Fitting a nanobody to a NUDIX hydrolase

An arginine sits on a helix of this NUDIX hydrolase from Nostocales, a positive charge on a surface dotted with glutamates. That patch and the strands and loops beside it form the site for our binder, a nanobody of 115 residues.

The target sequence: MSEQDCRKTVIQTGQKVNFVDIGSSFLPAFEKITSVLVVPFTKDGLIVCPLLDRGIDLPGGHVQIGEFTCEETARREVMEEVKVTLGELKLVKFIQSDFYGSQPEQLTYLVVMTGFVEEIISNNSYDCLSLCTHESMGRNIMDIDEFISQYQAGNKNDMRQIVLDAKSVLFNI

The starting nanobody: QVQLQESGGGLVQAGGSLRLSCAVSGITSRIYLAYWYRQAPGKQRELVAIIYSRGRTDYADSAKGRFTISRDNTKNTVYLQMDNLKPEDTAVYYCNAYLEEGSYWGQGTQVTVSS

Structure prediction before any mutation:
Amino acid sequence: MSEQDCRKTVIQTGQKVNFVDIGSSFLPAFEKITSVLVVPFTKDGLIVCPLLDRGIDLPGGHVQIGEFTCEETARREVMEEVKVTLGELKLVKFIQSDFYGSQPEQLTYLVVMTGFVEEIISNNSYDCLSLCTHESMGRNIMDIDEFISQYQAGNKNDMRQIVLDAKSVLFNI
Amino acid sequence: QVQLQESGGGLVQAGGSLRLSCAVSGITSRIYLAYWYRQAPGKQRELVAIIYSRGRTDYADSAKGRFTISRDNTKNTVYLQMDNLKPEDTAVYYCNAYLEEGSYWGQGTQVTVSS
Repeated sequence: MSEQDCRKTVIQTGQKVNFVDIGSSFLPAFEKITSVLVVPFTKDGLIVCPLLDRGIDLPGGHVQIGEFTCEETARREVMEEVKVTLGELKLVKFIQSDFYGSQPEQLTYLVVMTGFVEEIISNNSYDCLSLCTHESMGRNIMDIDEFISQYQAGNKNDMRQIVLDAKSVLFNI
Repeated sequence: QVQLQESGGGLVQAGGSLRLSCAVSGITSRIYLAYWYRQAPGKQRELVAIIYSRGRTDYADSAKGRFTISRDNTKNTVYLQMDNLKPEDTAVYYCNAYLEEGSYWGQGTQVTVSS
């Protein structure tokens, strides 16, 4: 995904909502951040991702009442969807949305974060089944090319750029 | 039913020490991550310390060298050892613990440091 493709996201969806990759230099106020997307990596560069109702995707979701930081949202969604813990979370970038309107005060943001998997929580017993939700059908570990090949919930080029930007930040490349 | 209880707060003279505890009960898993936050009157809640799932720790600049977060998984308890306390450490301290069942907050414990 290029910055130009992100800024023209509406083309792929046919929606009037515009999503614009704005990098990491501008830091939106927390109140304007509506959701988090997380790119969890193994130290070998593999993505840890959920199989959701919409298919293979990245863990993420909306900021909830009682959460005071994006890290809280990120850690909650990762635990809920892929059952891993992450080390230090790193900011990758923000994606601006005009879903609620295009005036400056109406703009909202999705934050992309990344981190190394620190612990994989075993689910090799039925106790995990009684604690798991229906929203995630399992944890998957794959390289970037395979992840993008399986990703069908949105624009592949946009998602590829998100994942590559996260890898660059996390691996310092 | 998961319950999180903080204790160990109180009044202490500047330069003194306190040890806060954050005990989690009613769980079938263990504490994988935990945070200590604090909120002083008229200020926003701020991060103090983190303990990660394999035991690595991080601290806010204001806490480095004076505070130590730790965890005892046999007691399902997280601790914050606070040494060389200063009046500016006066706040309500909150524990936020992460388990497989979700994340949980305590009600807070007051720490007051007199000069």

Every structure here is computed, and each verdict on binding reflects a prediction model's assessment of the interface, with nothing measured. Residues are numbered sequentially along each chain, without an antibody numbering scheme.

In the starting model, the arginine is the target's Arg75, met by the binder's Leu33, Tyr35 and Tyr98. The binding loops CDR1 and CDR2 reach the target's strands around Thr85, Glu118 and Glu119, while the framework's Arg45 and Trp105 rest on the target's Phe68. Each candidate carries edits to the best nanobody so far, the incumbent, and is compared with it.

What happens with Ser53→Tyr and Arg56→Tyr in CDR2, plus Glu100→Trp in CDR3? The candidate ranks far worse, with no reliable placement on the target. In the incumbent, Ser53 hydrogen-bonds to the target's Thr85 and Glu118, and Glu100 forms a salt bridge with the target's Lys83, while Arg56 only grazes the surface. Tryptophan cannot replace that charge pairing, and tyrosine may crowd the serine's space.

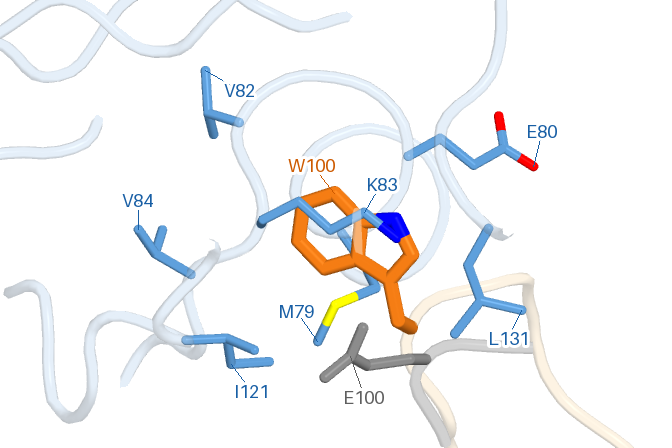
Glu100→Trp overlaid on the earlier pose near the target's Lys83 and Ile121, with the old side chain gray, the new one orange and target residues blue. The close-ups each come from a single predicted structure, whose polar contacts are dashed; the discussion ignores those that don't recur across predictions.

How do Tyr32→Ser, Tyr52→Met and Tyr98→His fare, one in each binding loop? The modelled interface deteriorates sharply, and no convincing pose emerges. Tyr32 lies across the target's Thr85, Glu119 and Ile121, Tyr52 covers its Gly87, and Tyr98 leans on its Arg75. Losing so much ring surface could be costly, though the blame cannot be divided.

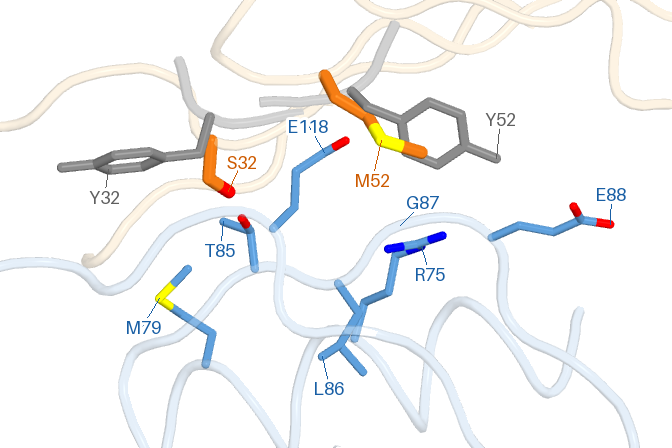
Tyr52→Met and Tyr32→Ser overlaid on the earlier pose, with the target's Thr85 and Gly87.

What about Tyr32→Ile with Arg54→Asn? The pair is expected to hurt badly, and the model cannot settle on a complex. Isoleucine is hydrophobic but lacks the broad, flat face that Tyr32 lays on the target. In CDR2, Arg54 hydrogen-bonds to the backbone of the target's Glu118, and whether asparagine could do likewise is unknown.

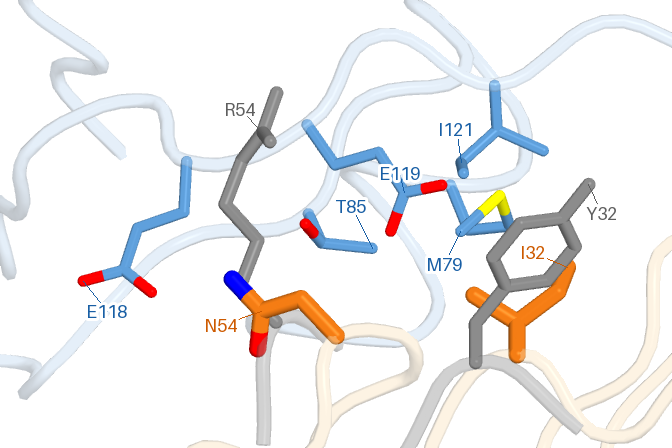
Tyr32→Ile and Arg54→Asn beside the target's Thr85, Glu118 and Glu119.

Where do Arg56→Tyr and Tyr98→Arg leave the design? It ranks much worse and has no dependable pose. Arg56 has little contact to lose, but the second edit puts a positive charge where Tyr98 meets the target's Arg75. Repulsion is a plausible explanation, although glutamates also lie nearby.

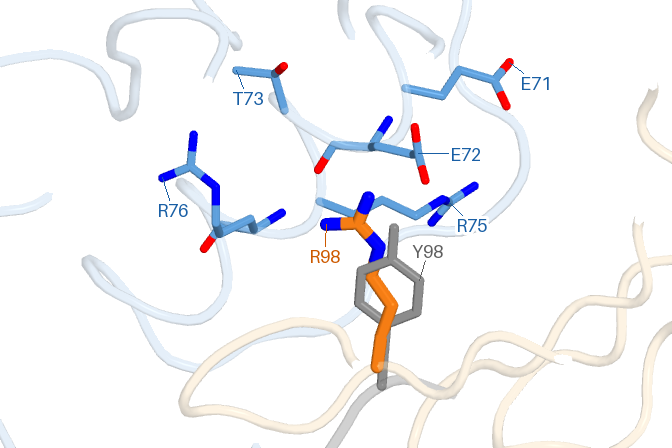
Tyr98→Arg overlaid on the earlier pose, with the target's Glu72, Arg75 and Arg76.

What comes of Arg30→Asn and Tyr32→Arg in CDR1, together with Arg54→Ala? The modelled interface deteriorates severely, leaving the binder's position uncertain. Asparagine cannot keep Arg30's salt bridge to the target's Glu119, and alanine has no side chain to speak of for reaching Glu118. An arginine at 32 might seem suited to these acids, but it replaces a ring that also covers the target's nonpolar Ile121.

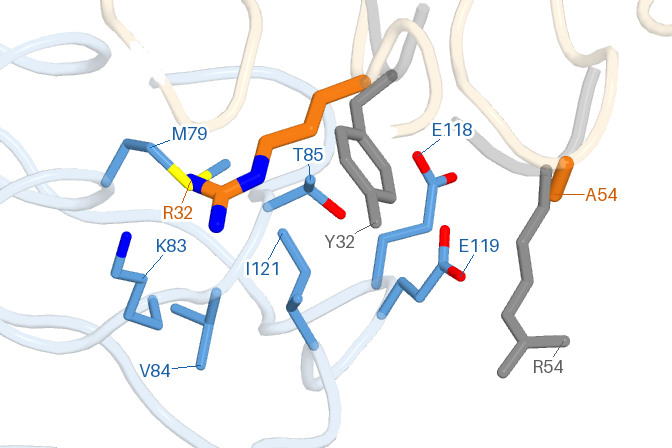
Tyr32→Arg and Arg54→Ala overlaid on the earlier pose near the target's Glu118, Glu119 and Ile121.

And if the edits stay within CDR2, as Ser53→Arg and Arg56→Tyr? This candidate ranks far worse, without a trustworthy pose. Ser53 sits close against the target's Thr85 and Glu119, where a short hydroxyl side chain can hydrogen-bond. Arginine complements the local charge but may simply be too long.

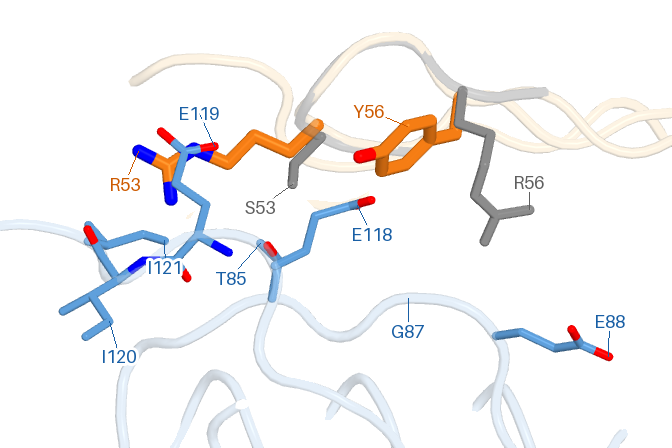
Ser53→Arg and Arg56→Tyr overlaid on the earlier pose, with the target's Thr85, Glu118 and Glu119.

How does the aromatic trio Tyr32→His, Tyr52→Trp and Ser53→Tyr do? It is expected to hurt a great deal, and no clear binding mode appears. Histidine shrinks the ring on the target's Thr85 and Ile121, while the other edits add bulk beside its Gly87 and Glu118. Shape probably matters more here than aromatic character alone.

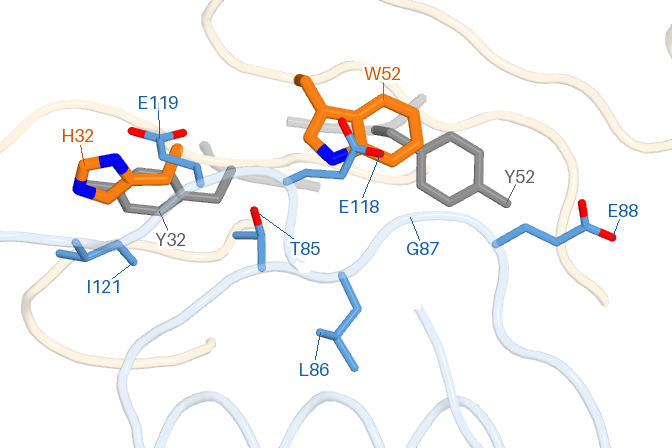
Tyr52→Trp and Tyr32→His near the target's Thr85, Gly87 and Ile121.

What follows from Tyr35→Phe in CDR1 with Ser53→Arg? The modelled interface deteriorates drastically, and the docking becomes unreliable. Phenylalanine lacks the hydroxyl with which Tyr35 hydrogen-bonds to the target's Arg75. Yet Ser53→Arg has already appeared in a poorly ranked candidate, so this says little about that hydroxyl.

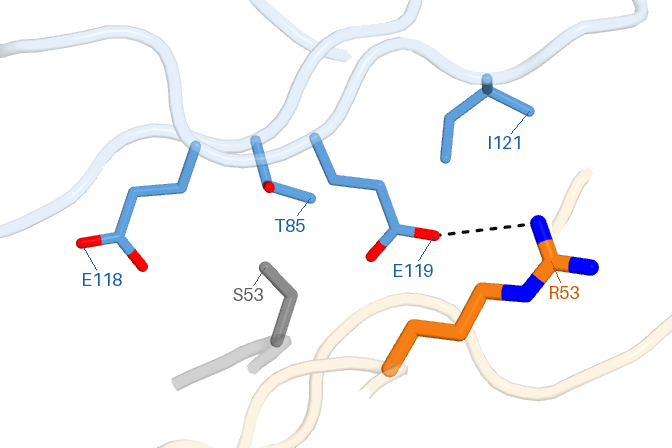
Ser53→Arg beside the target's Thr85, Glu118 and Glu119.

What do Ser53→Gly and Glu100→Pro do? The design ranks far worse, with no credible complex. Glycine gives up the hydroxyl that engages the target's Thr85, and proline gives up the charge facing its Lys83. Both also alter backbone freedom, glycine loosening it and proline restricting it, so the loops themselves may change shape.

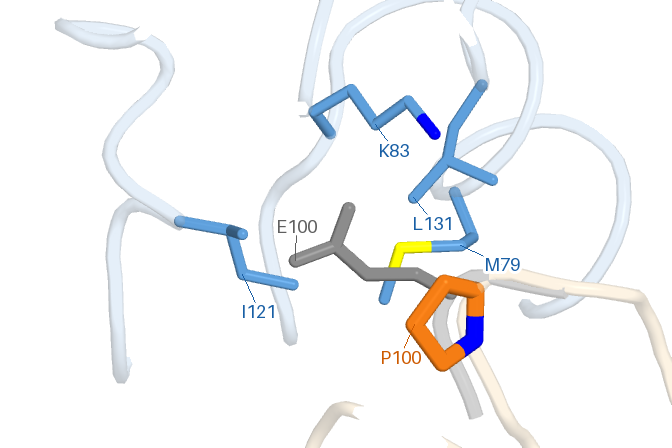
Glu100→Pro overlaid on the earlier pose near the target's Met79, Lys83 and Ile121.

What is the effect of Tyr32→Glu, Arg54→Ala and Glu100→Asp? Together they are expected to hurt heavily, and the pose is left unresolved. Glutamate at 32 would bring a negative charge to the target's Glu119 just as a positive one disappears beside its Glu118. Aspartate keeps the charge at 100, with less reach toward the target's Lys83.

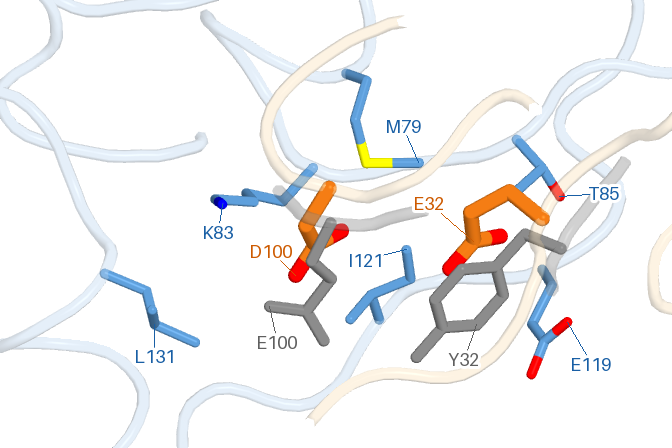
Glu100→Asp and Tyr32→Glu overlaid on the earlier pose, with the target's Lys83 and Glu119.

How about Tyr35→Ile in CDR1, with Asn96→Leu and Tyr98→Ile in CDR3? The candidate ranks better and becomes the incumbent, carrying all three edits forward. Ile35 gives up the hydrogen bond to the target's Arg75 and lies against its Glu71. Leu96 presses on the target's Glu72, which asparagine only brushed, and Ile98 keeps the contact with Arg75.

Charged side chains have nonpolar stems, and these aliphatic residues may fit against them more snugly, though no single edit can be credited. The framework's Tyr37 also gains a hydrogen bond to the target's Thr69. There are apparent costs: the binder's Leu33 leaves Thr85, its Glu100 leaves Ile121, and its Asp58 approaches the like charge of the target's Glu88.

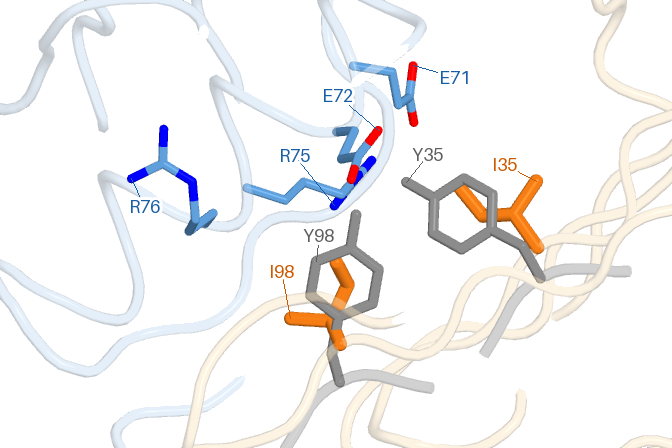
Tyr98→Ile and Tyr35→Ile with the target's Glu71, Glu72 and Arg75.

What do Leu33→Ile in CDR1 and Arg54→Ser in CDR2 bring? The modelled interface improves greatly, and both edits pass into the new incumbent. Ile33 rests on the target's Arg75 as leucine did. Ser54 hydrogen-bonds to the target's Glu118 through both backbone and side chain, while the binder's Arg56 now forms a salt bridge with that glutamate and its Tyr32 gains contact with Glu119. The small serine may let CDR2 settle closer, but the isoleucine could contribute too.

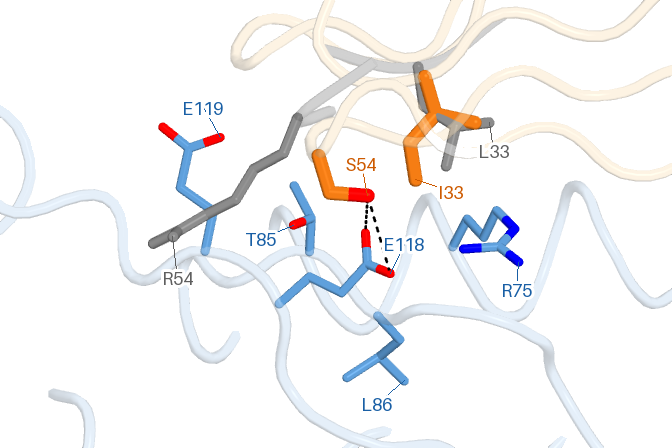
Leu33→Ile and Arg54→Ser near the target's Arg75, Thr85 and Glu118.

What happens with Ile33→Phe and Ile98→Phe? The result ranks far worse, and the model finds no firm placement. Both isoleucines touch the target's Arg75. Aromatic rings often stack well on arginine, and tyrosine at 98 did meet it in the starting design, but two rings together may overfill the present arrangement.

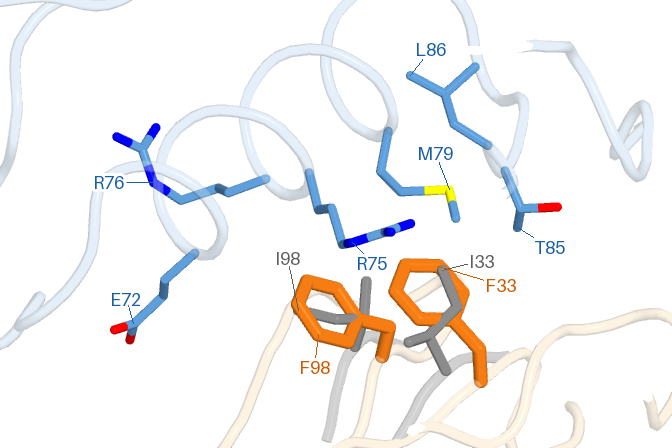
Ile33→Phe and Ile98→Phe with the target's Glu72, Arg75 and Met79.

Where does the reversion Ile35→Tyr lead when joined by Tyr52→Phe and Arg56→Gly? The candidate ranks worse, so the incumbent stays. Tyr35 hydrogen-bonds to the target's Glu71 and Arg75, and the binder's Trp105 gains a hydrogen bond to the backbone of the target's Gly66. However, Phe52 keeps only the target's Gly87 and Glu88, losing Glu118, and Gly56 forfeits the salt bridge there. The binder's Tyr37 also loses its hydrogen bond to Thr69, and its Ser103 no longer packs against Glu72. These losses seem to outweigh the new bonds.

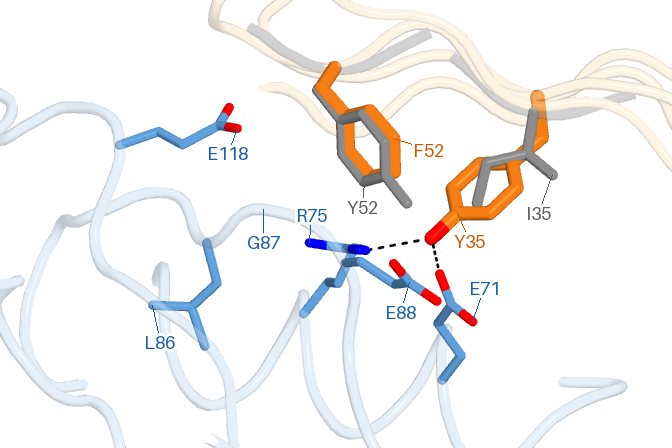
Tyr52→Phe and Ile35→Tyr near the target's Glu71, Arg75, Gly87 and Glu118.

How do Tyr32→Val and Tyr52→Leu compare? They are expected to hurt severely, and no stable pose is predicted. In the incumbent, Tyr32 spans the target's Met79, Thr85, Glu119 and Ile121, and Tyr52 covers its Gly87, Glu88 and Glu118. Smaller branched side chains probably cannot cover such wide patches.

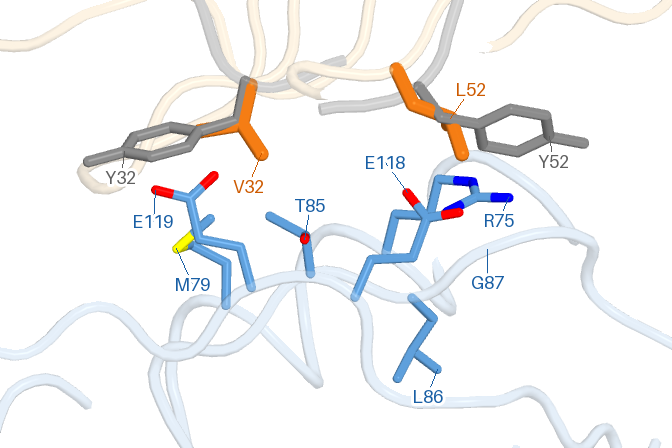
Tyr52→Leu and Tyr32→Val overlaid on the earlier pose, with the target's Met79, Thr85 and Gly87.

What about the conservative pair Ile35→Leu and Glu100→Asp? The modelled interface deteriorates steeply, leaving no well-defined complex. Leucine shifts the branch point of the side chain touching the target's Glu71, and aspartate may fall short of its Lys83. The contacts do not really explain so large an effect.

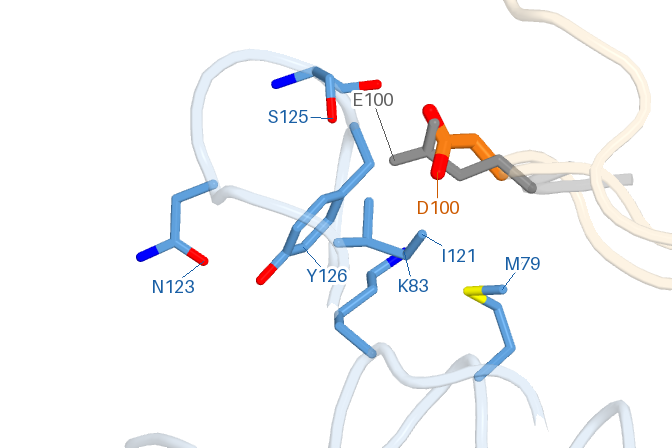
Glu100→Asp beside the target's Met79, Lys83 and Ile121.

What results from Ser54→Arg, Ile98→Met and Glu100→Pro? This design ranks much worse and cannot be placed with confidence. It removes the serine hydroxyl at the target's Glu118, puts a more flexible chain against its Arg75, and drops the salt bridge to its Lys83. Earlier incumbents held a pose with Arg54, so that reversion seems unlikely to be the whole cause.

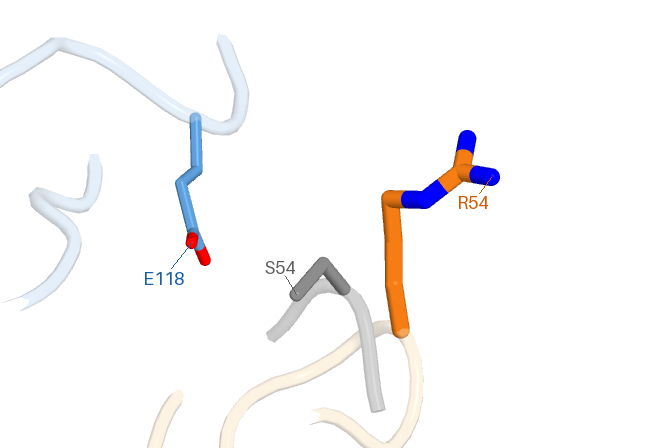
Ser54→Arg overlaid on the earlier pose beside the target's Glu118.

And Tyr32→Ile with Tyr52→Thr? The pair is expected to hurt greatly, with the binding mode again uncertain. Compact side chains replace the rings lying over the target's Thr85 and Gly87. Threonine retains a hydroxyl, but probably has too little reach to stand in for tyrosine.

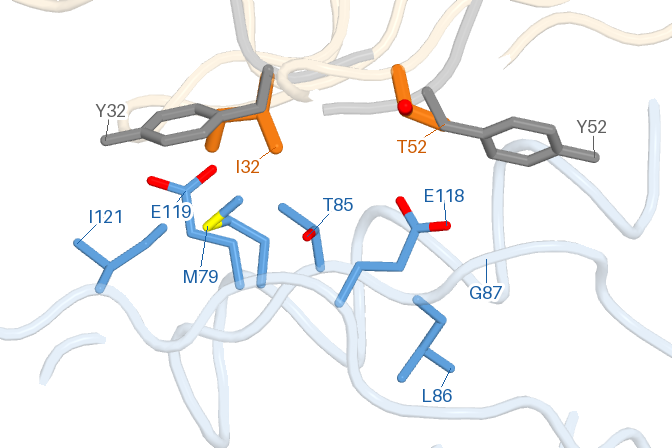
Tyr32→Ile and Tyr52→Thr overlaid on the earlier pose near the target's Thr85, Gly87 and Glu118.

The best design overall carries Leu33→Ile, Tyr35→Ile, Arg54→Ser, Asn96→Leu and Tyr98→Ile. It ranks far better than the start and has a confidently predicted interface.

Its sequence: QVQLQESGGGLVQAGGSLRLSCAVSGITSRIYIAIWYRQAPGKQRELVAIIYSSGRTDYADSAKGRFTISRDNTKNTVYLQMDNLKPEDTAVYYCLAILEEGSYWGQGTQVTVSS

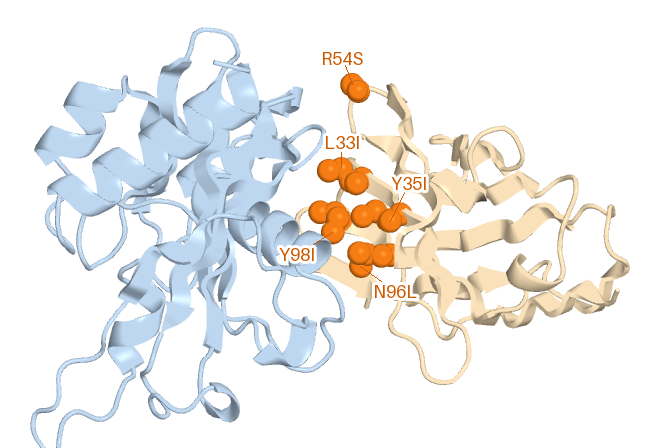
The whole final complex, with the target pale blue, the binder pale orange and side chains that differ from the start as orange spheres.

Because the edits came in groups, what this target wants is best read as a pattern. Against its helix at Glu71, Glu72 and Arg75, the predictions favor branched aliphatic side chains: isoleucine at binder positions 33, 35 and 98, and leucine at 96. Beside its strands, they favor broad tyrosines at 32 and 52, with small serines at 53 and 54 to hydrogen-bond to the target's Thr85 and Glu118.

The favored design also pairs the binder's Arg30, Arg56 and Glu100 with the target's Glu119, Glu118 and Lys83, respectively. Its unedited framework contributes as well, with Tyr37 on the target's Thr69, Gln44 on Glu31, and Arg45 and Trp105 on Phe68.

The predictions argue against replacing Tyr32 or Ser53, shrinking Tyr52, shortening or neutralizing Glu100, and putting phenylalanines at both 33 and 98. On this heavily charged surface, they favor close-fitting side chains, with salt bridges placed where they can reach a partner.